# Substitutions in a minibinder against an SMI1-KNR4 protein

The target is an SMI1-KNR4 cell-wall protein from Pseudonocardiaceae, or possibly one domain of it.

Target sequence: MSHPRSLVDEIAKAVGWNREFRPELDWSTVERGLGTPLPSDYKELLSRFPEGLFRDSVRVDNPAQSEDTWATFRRNLDELLEILGDEDLEYLEDVDYHLFPEPGGLLPWGTDVQGGTFCWITDSASPDEWRIAYHNQGTNEWREHPGPMTKVILEVLANTGDDNILHWNLNDTPVDFRTDYTA

Starting binder: MSAVKQFLEELRQILDRFGNSFSSNEVLRQFLEKLREARAAGEKRFIFRFSFRDRNGNEYEFEFEFEVDG

Computed backbone of the complex, before any changes:
């Protein structure tokens, strides 16, 4: 019997994900390495899903999956922060954002297949209160979402048009999850 | 328009076809590094090239020429 109140349960049901998966690293190891606690829904999602691509649109790395994915996550995080702060790209012009690990800074958690970046705004000591900032690379526009991250993902999965945080028409995009993970 | 804006437009068009086949941030970082090297060397133009493999294993290569002070 399913419990539809969990957003992670709803995501798994929407994409047909029922494979067994367990991260190899403790979340405390990841949080210590990043220097911050992480939202509970993020840890719940990635305790059930390996890294992968939701609806051919939103990619989420999994830092707890293995030592290799932890290394990849850190490299990708450094790269995303470097891009967001780049002086020639001017993505931070005319907005009042800072970059993690500055207090209240943007902490990336995912990307889209068109170069966009999803971040938490880390302006609370309680990570479950962090709002979402999304950068659309094509338009160089920022959008905010009250969160949590799993709500953003579920809205992308459930959308039947272009009224979503990406502003993409998703009608012809299958609702699935793709991963290169093999057990 | 600037080399950065010109490349972002080219990248957008490539991502429309191949967005799930490569890391756009890695390519963009490489482009910015090349631009800065050319700028530091006093070059007026530079060539940027990148390649990737799609899901079917086909390889693609793109090459562009930009003006540093565009």
């Amino acid at each position: 019997m399913s419990h539809p109140r969990s957003l992670v349960d709803e995501i798994a049901k929407a994409v047909g994900w029922n494979r067994e998966f367990r991260p190899e690293l403790d979340w405390s190891t990841v949080e210590r390495g990043l220097g911050t606690p992480l939202p509970s829904d993020y840890k719940e999602l990635l305790s059930r899903f390996p890294e992968g691509l939701f609806r051919d649109s939103v990619r989420v790395d999994n830092p707890a999956q293995s030592e290799d994915t932890w290394a990849t996550f850190r490299r990708n995080l450094d790269e995303l922060l470097e891009i967001l702060g780049d002086e020639d790209l001017e993505y931070l012009e005319d907005v009042d954002y800072h970059l993690f690990p500055e207090p209240g800074g943007l902490l990336p958690w995912g990307t889209d297949v068109q170069g966009g970046t999803f971040c938490w705004i880390t302006d609370s000591a309680s990570p479950d209160e962090w709002r979402i900032a999304y950068h659309n690379q094509g338009t160089n526009e920022w959008r905010e979402h009250p969160g949590p991250m799993t709500k953003v993902i579920l809205e992308v999965l459930a959308n039947t048009g272009d009224d979503n945080i990406l502003h993409w028409n998703l009608n012809d995009t299958p609702v699935d999850f793709r991963t290169d993970y093999t057990a | 328009m600037s080399a950065v804006k010109q490349f972002l437009e080219e990248l957008r068009q490539i991502l429309d076809r191949f967005g799930n086949s490569f890391s756009s941030n890695e390519v963009l970082r490489q482009f910015l590094e090349k631009l800065r090297e050319a700028r530091a060397a006093g070059e007026k133009r530079f060539i940027f090239r990148f390649s990737f493999r799609d899901r079917n294993g086909n390889e693609y290569e793109f090459e562009f020429e930009f003006e540093v002070d565009g």

None of these binders has been made or tested, so every structure and binding effect is a prediction.

## L15S

The binder's L15, in the first helix, rests against the target's loop residue Q114 and hydrogen-bonds to it through its own backbone. With serine here, the candidate is predicted to underperform its parent, the best design so far.

S15 keeps both interactions, and new contacts form elsewhere with the target's V113 and Q137. The contact pattern doesn't explain the loss, though serine offers much less nonpolar surface.

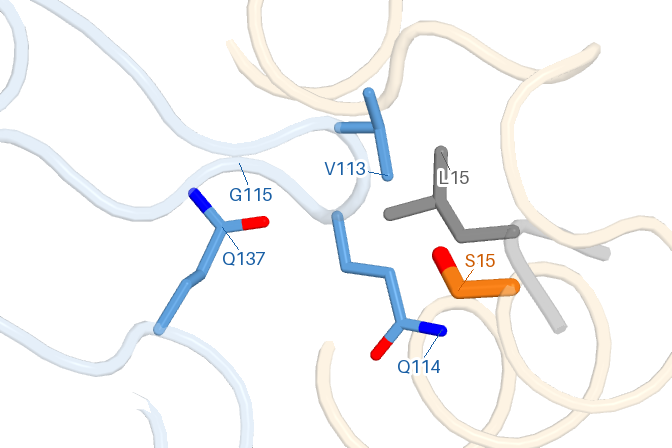
L15S near the target's V113, Q114 and Q137, with the old side chain gray, the new one orange and target residues blue. In every panel, a dashed line is a polar contact in that particular model; the description keeps to bonds found in a majority of the models.

## L28A

In the binder's second helix, L28 sits against the target's I83 and L89. Our model suggests that L28A severely hinders recognition of the target.

Alanine only grazes I83 and no longer reaches L89. A lone methyl group is probably too small to cover this hydrophobic patch.

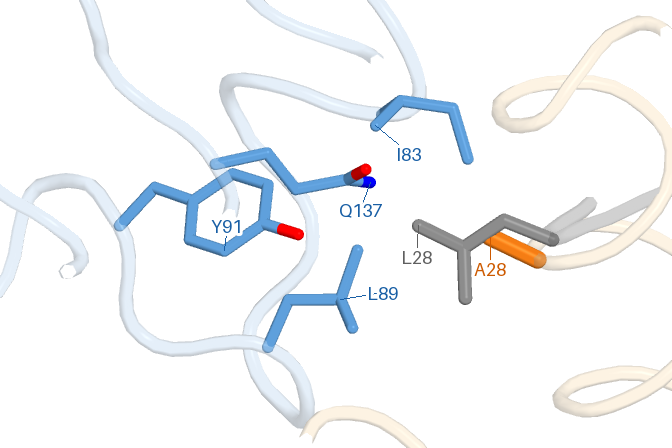
L28A with the target's I83, L89 and Y91.

## S24Y

The binder's S24, also in the second helix, just brushes the target's G115 and Q137. Under S24Y, predicted binding is worse.

Tyrosine lies against both residues and hydrogen-bonds to Q137. These gains don't account for the result, but fitting a bulky ring here may cost more than it returns.

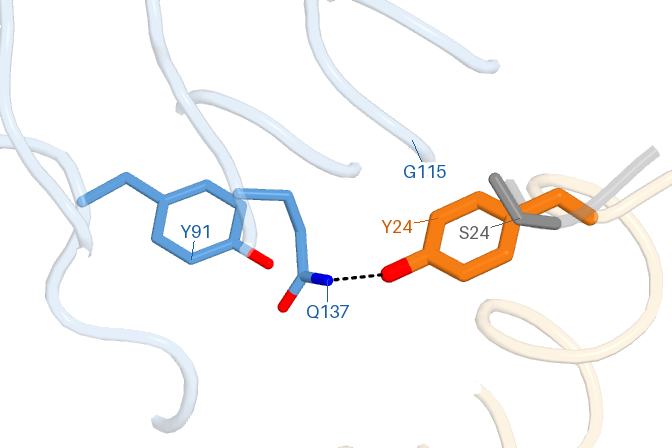
S24Y with the target's Y91, G115 and Q137.

## N25H

Next along the helix, the binder's N25 touches the target's L80. The N25H change seems to help predicted binding, and this candidate becomes the parent.

Histidine keeps L80, reaches the target's I83, T111 and G115, and hydrogen-bonds to T117 and the G115 backbone. Its ring combines a flat packing surface with polar nitrogens, which likely suits a site where hydrophobic and polar groups meet.

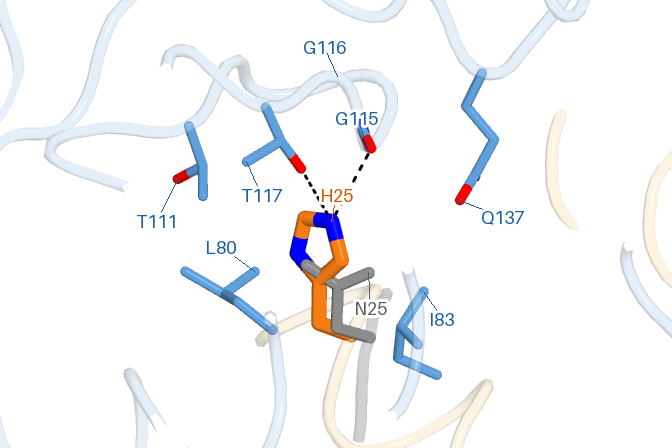
N25H with the target's L80, I83, T111, G115 and T117.

## L32N

Farther down the second helix, the binder's L32 leans on the target's D86 and L89. The L32N candidate falls far behind its N25H parent in the prediction.

Asparagine gives up both contacts and hydrogen-bonds to the target's E79. The binder settles differently, with V4 leaving the target's D88 and H25 losing T111 and its bond to G115. Leucine's nonpolar contact with L89 probably helps hold the helix in place, a job an amide does poorly.

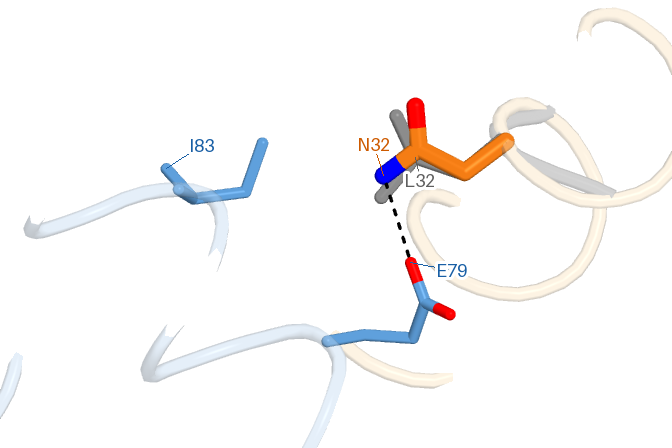
L32N with the target's E79 and I83, the old binder overlaid on the new pose.

## E33Q

The binder's E33, in the second helix, makes no lasting contact with the target. Our model suggests that E33Q leaves recognition essentially unaffected, and the parent stays.

Glutamine finds no partner either, so removing this negative charge probably changes little at the interface.

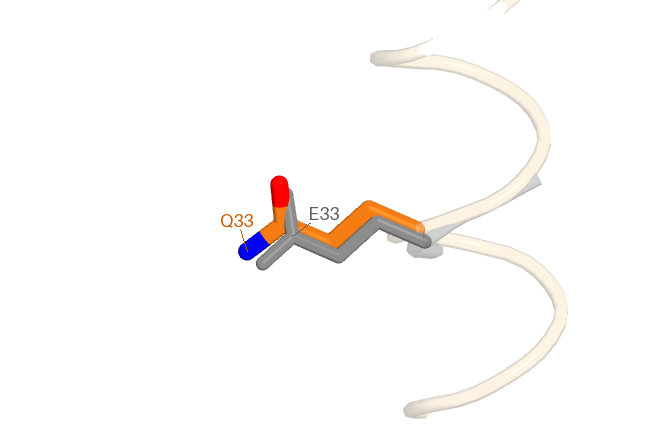
L-shaped or not, no target residue is close enough to be drawn in this view of E33Q.

## L15A

This substitution puts alanine in place of the binder's L15, which lies against the target's Q114 and shares a hydrogen bond with it. Under L15A, binding is expected to be worse.

A15 still touches Q114, but the hydrogen bond from its backbone is gone. Serine kept that bond and also lost ground, so the missing bulk of leucine is the likelier common cause.

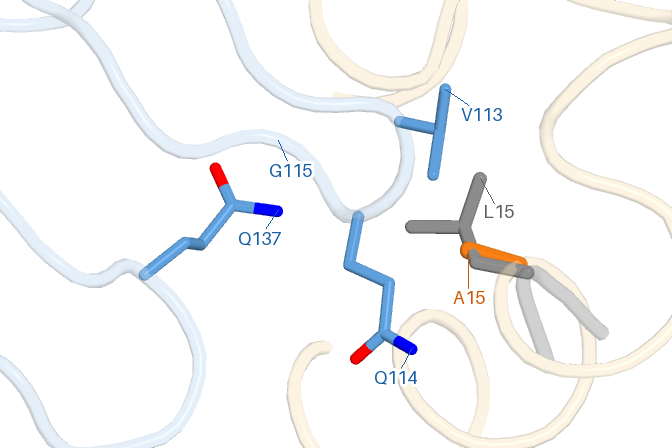
L15A with the target's V113, Q114 and G115.

## L28F

Here phenylalanine replaces the binder's L28, the leucine against the target's I83 and L89. The L28F change seems to hurt predicted binding badly.

The model cannot place this binder reliably, so there are no new contacts to interpret. With alanine also faring poorly, the site may need something close to leucine's size and shape, which a broad, rigid ring does not supply.

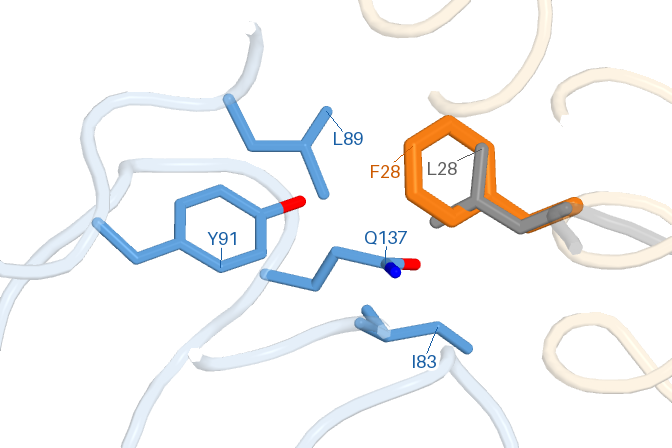
L28F with the target's I83, L89 and Y91.

## L15Q

Glutamine now takes the place of the binder's L15 beside the target's Q114. In the computed comparison, the parent comes out ahead.

Q15 stays against Q114 and hydrogen-bonds to its backbone and to the target's Q137. Polar groups must shed water to form such bonds, so the net gain may be too small to replace leucine's nonpolar packing.

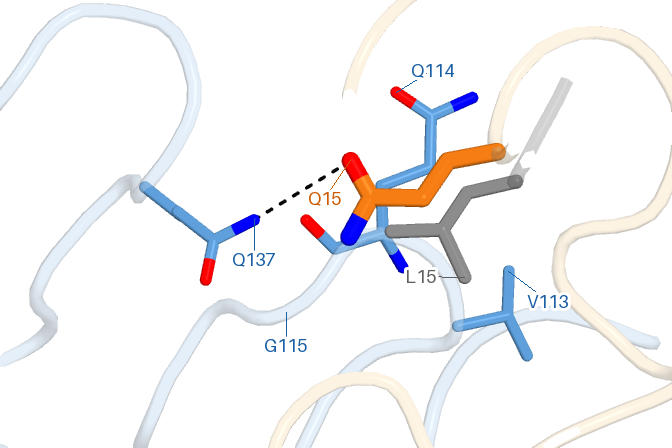
L15Q with the target's V113, Q114 and Q137.

## R29F

The binder's R29, in the second helix, lies along the target's E79 and E82 and forms a salt bridge with E79. Our model suggests that R29F enhances recognition, making N25H/R29F the parent.

Phenylalanine loses the salt bridge but stays against both glutamates. Exposed salt bridges are often worth little, and a nonpolar ring may fit better over the glutamates' carbon stems. The binder's H25 also moves, trading T111 and G115 for packing and a hydrogen bond with the target's N76, so the gain may not all arise at position 29.

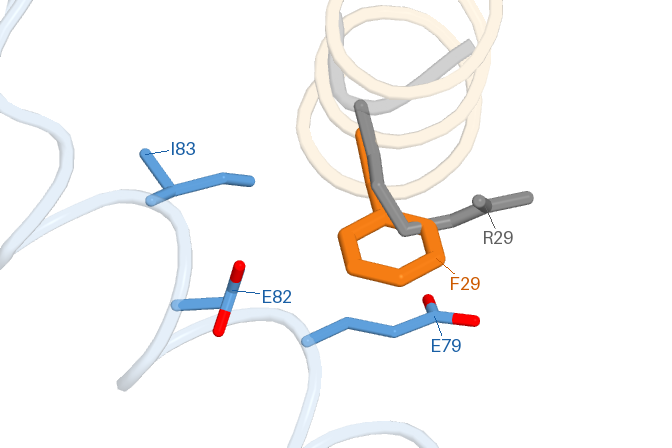
R29F with the target's E79, E82 and I83.

## L15K

This candidate swaps the binder's L15, still nestled against the target's Q114, for lysine. Under L15K, modelled binding is much worse.

Like glutamine, lysine touches Q114 and hydrogen-bonds to its backbone and to Q137. Elsewhere, the binder's L32 exchanges the target's L89 for I83. A charge with no acidic partner is probably a costly replacement for a hydrophobic side chain.

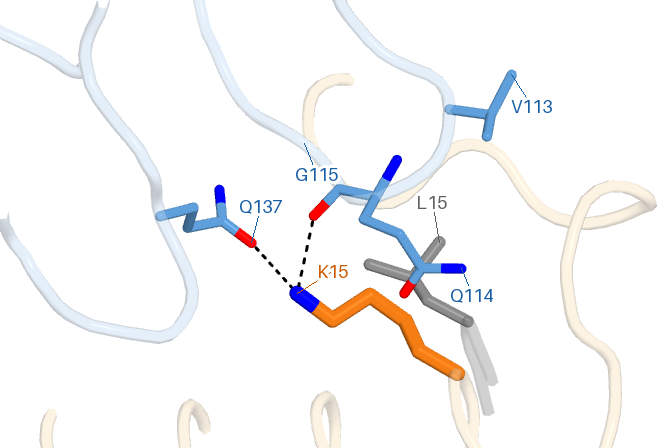
L15K with the target's Q114, G115 and Q137.

## N20V

In the loop between the binder's helices, N20 touches and hydrogen-bonds to the target's D56. The N20V change seems to do serious harm to predicted binding.

Valine contacts D56 and the target's V113, but its side chain cannot donate a hydrogen bond. The binder moves, breaking the bonds from L15 to the target's Q114 and from H25 to its N76. Asparagine may anchor the loop, and it can also adopt backbone shapes that are difficult for valine.

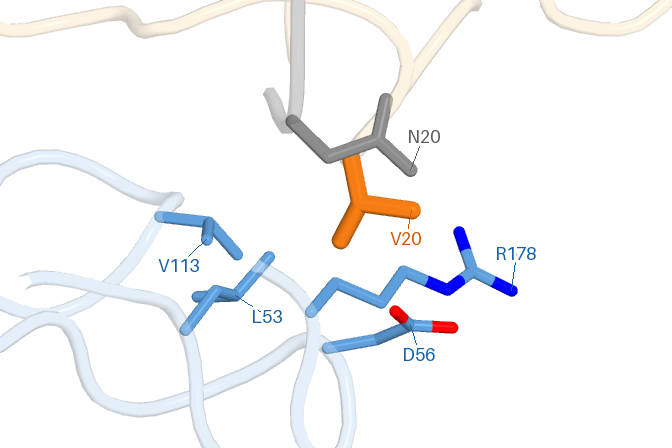
N20V with the target's L53, D56, V113 and R178.

## R55V

The binder's loop residue R55 forms a salt bridge with the target's D56, but also sits against the target's positively charged R178. The R55V candidate is predicted to roughly match the parent, which is kept.

Valine makes only a glancing contact with R178. The attraction and the repulsion disappear together, and the two may have nearly cancelled.

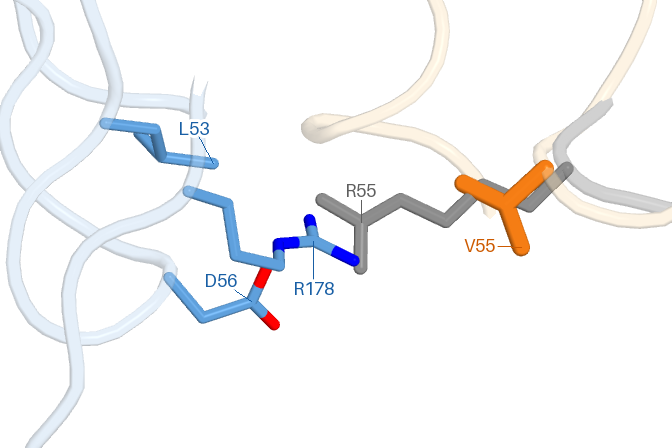
R55V with the target's L53, D56 and R178.

## L15N

Asparagine replaces the binder's L15, whose partner on the target is Q114. Our model suggests that L15N greatly hinders recognition.

N15 leaves Q114 and hydrogen-bonds to the backbone of the target's V113. The binder repositions, with V4, L8 and N20 losing their links to the target's D88, L89 and D56, respectively. Asparagine is close to leucine in size, which suggests that nonpolar character matters here as well as bulk. It is also a weaker helix former.

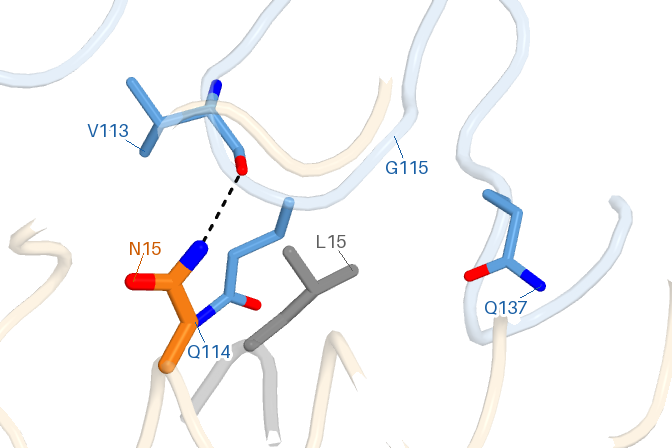
L15N with the target's V113, Q114 and G115.

## F29Y

F29Y adds a hydroxyl to the binder's F29, whose ring rests on the target's E79 and E82. With this substitution, expected binding is far worse.

Tyrosine keeps E79 but leaves E82 for the target's N76, L80 and I83. The whole binder sits differently, and H25 loses its hold on N76. The hydroxyl may be hard to accommodate where phenylalanine sits, so an aromatic ring alone is apparently not enough.

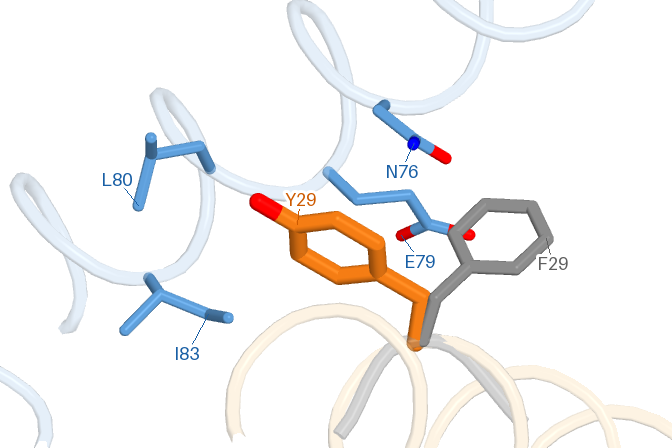
F29Y with the target's N76, E79, L80 and I83, the old binder overlaid on the new pose.

## What this target wants from a binder

The best design is N25H/R29F, which is predicted to bind better than the starting design and has a confidently modelled interface.

Final binder: MSAVKQFLEELRQILDRFGNSFSSHEVLFQFLEKLREARAAGEKRFIFRFSFRDRNGNEYEFEFEFEVDG

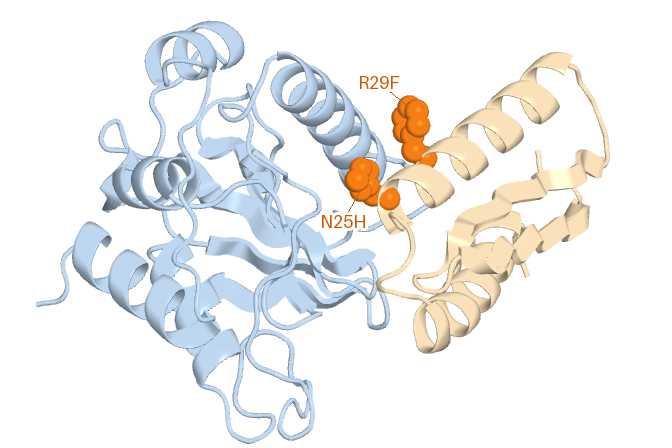
The final complex, with the target pale blue, the binder pale orange and the substituted side chains, H25 and F29, as orange spheres.

The predictions favor a largely hydrophobic face on the binder's second helix. Position 28 prefers leucine against the target's I83, and position 32 prefers it against D86 and L89. Histidine suits position 25, where it touches the target's L80 and hydrogen-bonds to N76. Phenylalanine suits position 29, even though its target neighbors, E79 and E82, are acidic.

Outside that helix, the predictions favor leucine at 15 against the target's Q114, and a hydrogen-bonding asparagine at 20 against its D56. The binder's V4 and L8 also touch the target's L89, while R36 and R39 form salt bridges with its E82 and D88, but these positions are not varied here. Positions 33 and 55 tolerate the substitutions tried.

The models argue against small, polar or charged residues at 15, alanine or phenylalanine at 28, asparagine at 32, valine at 20, and tyrosine at 24 or 29. Extra hydrogen bonds are no guarantee of better predicted binding, especially when they come at the expense of a well-fitted leucine.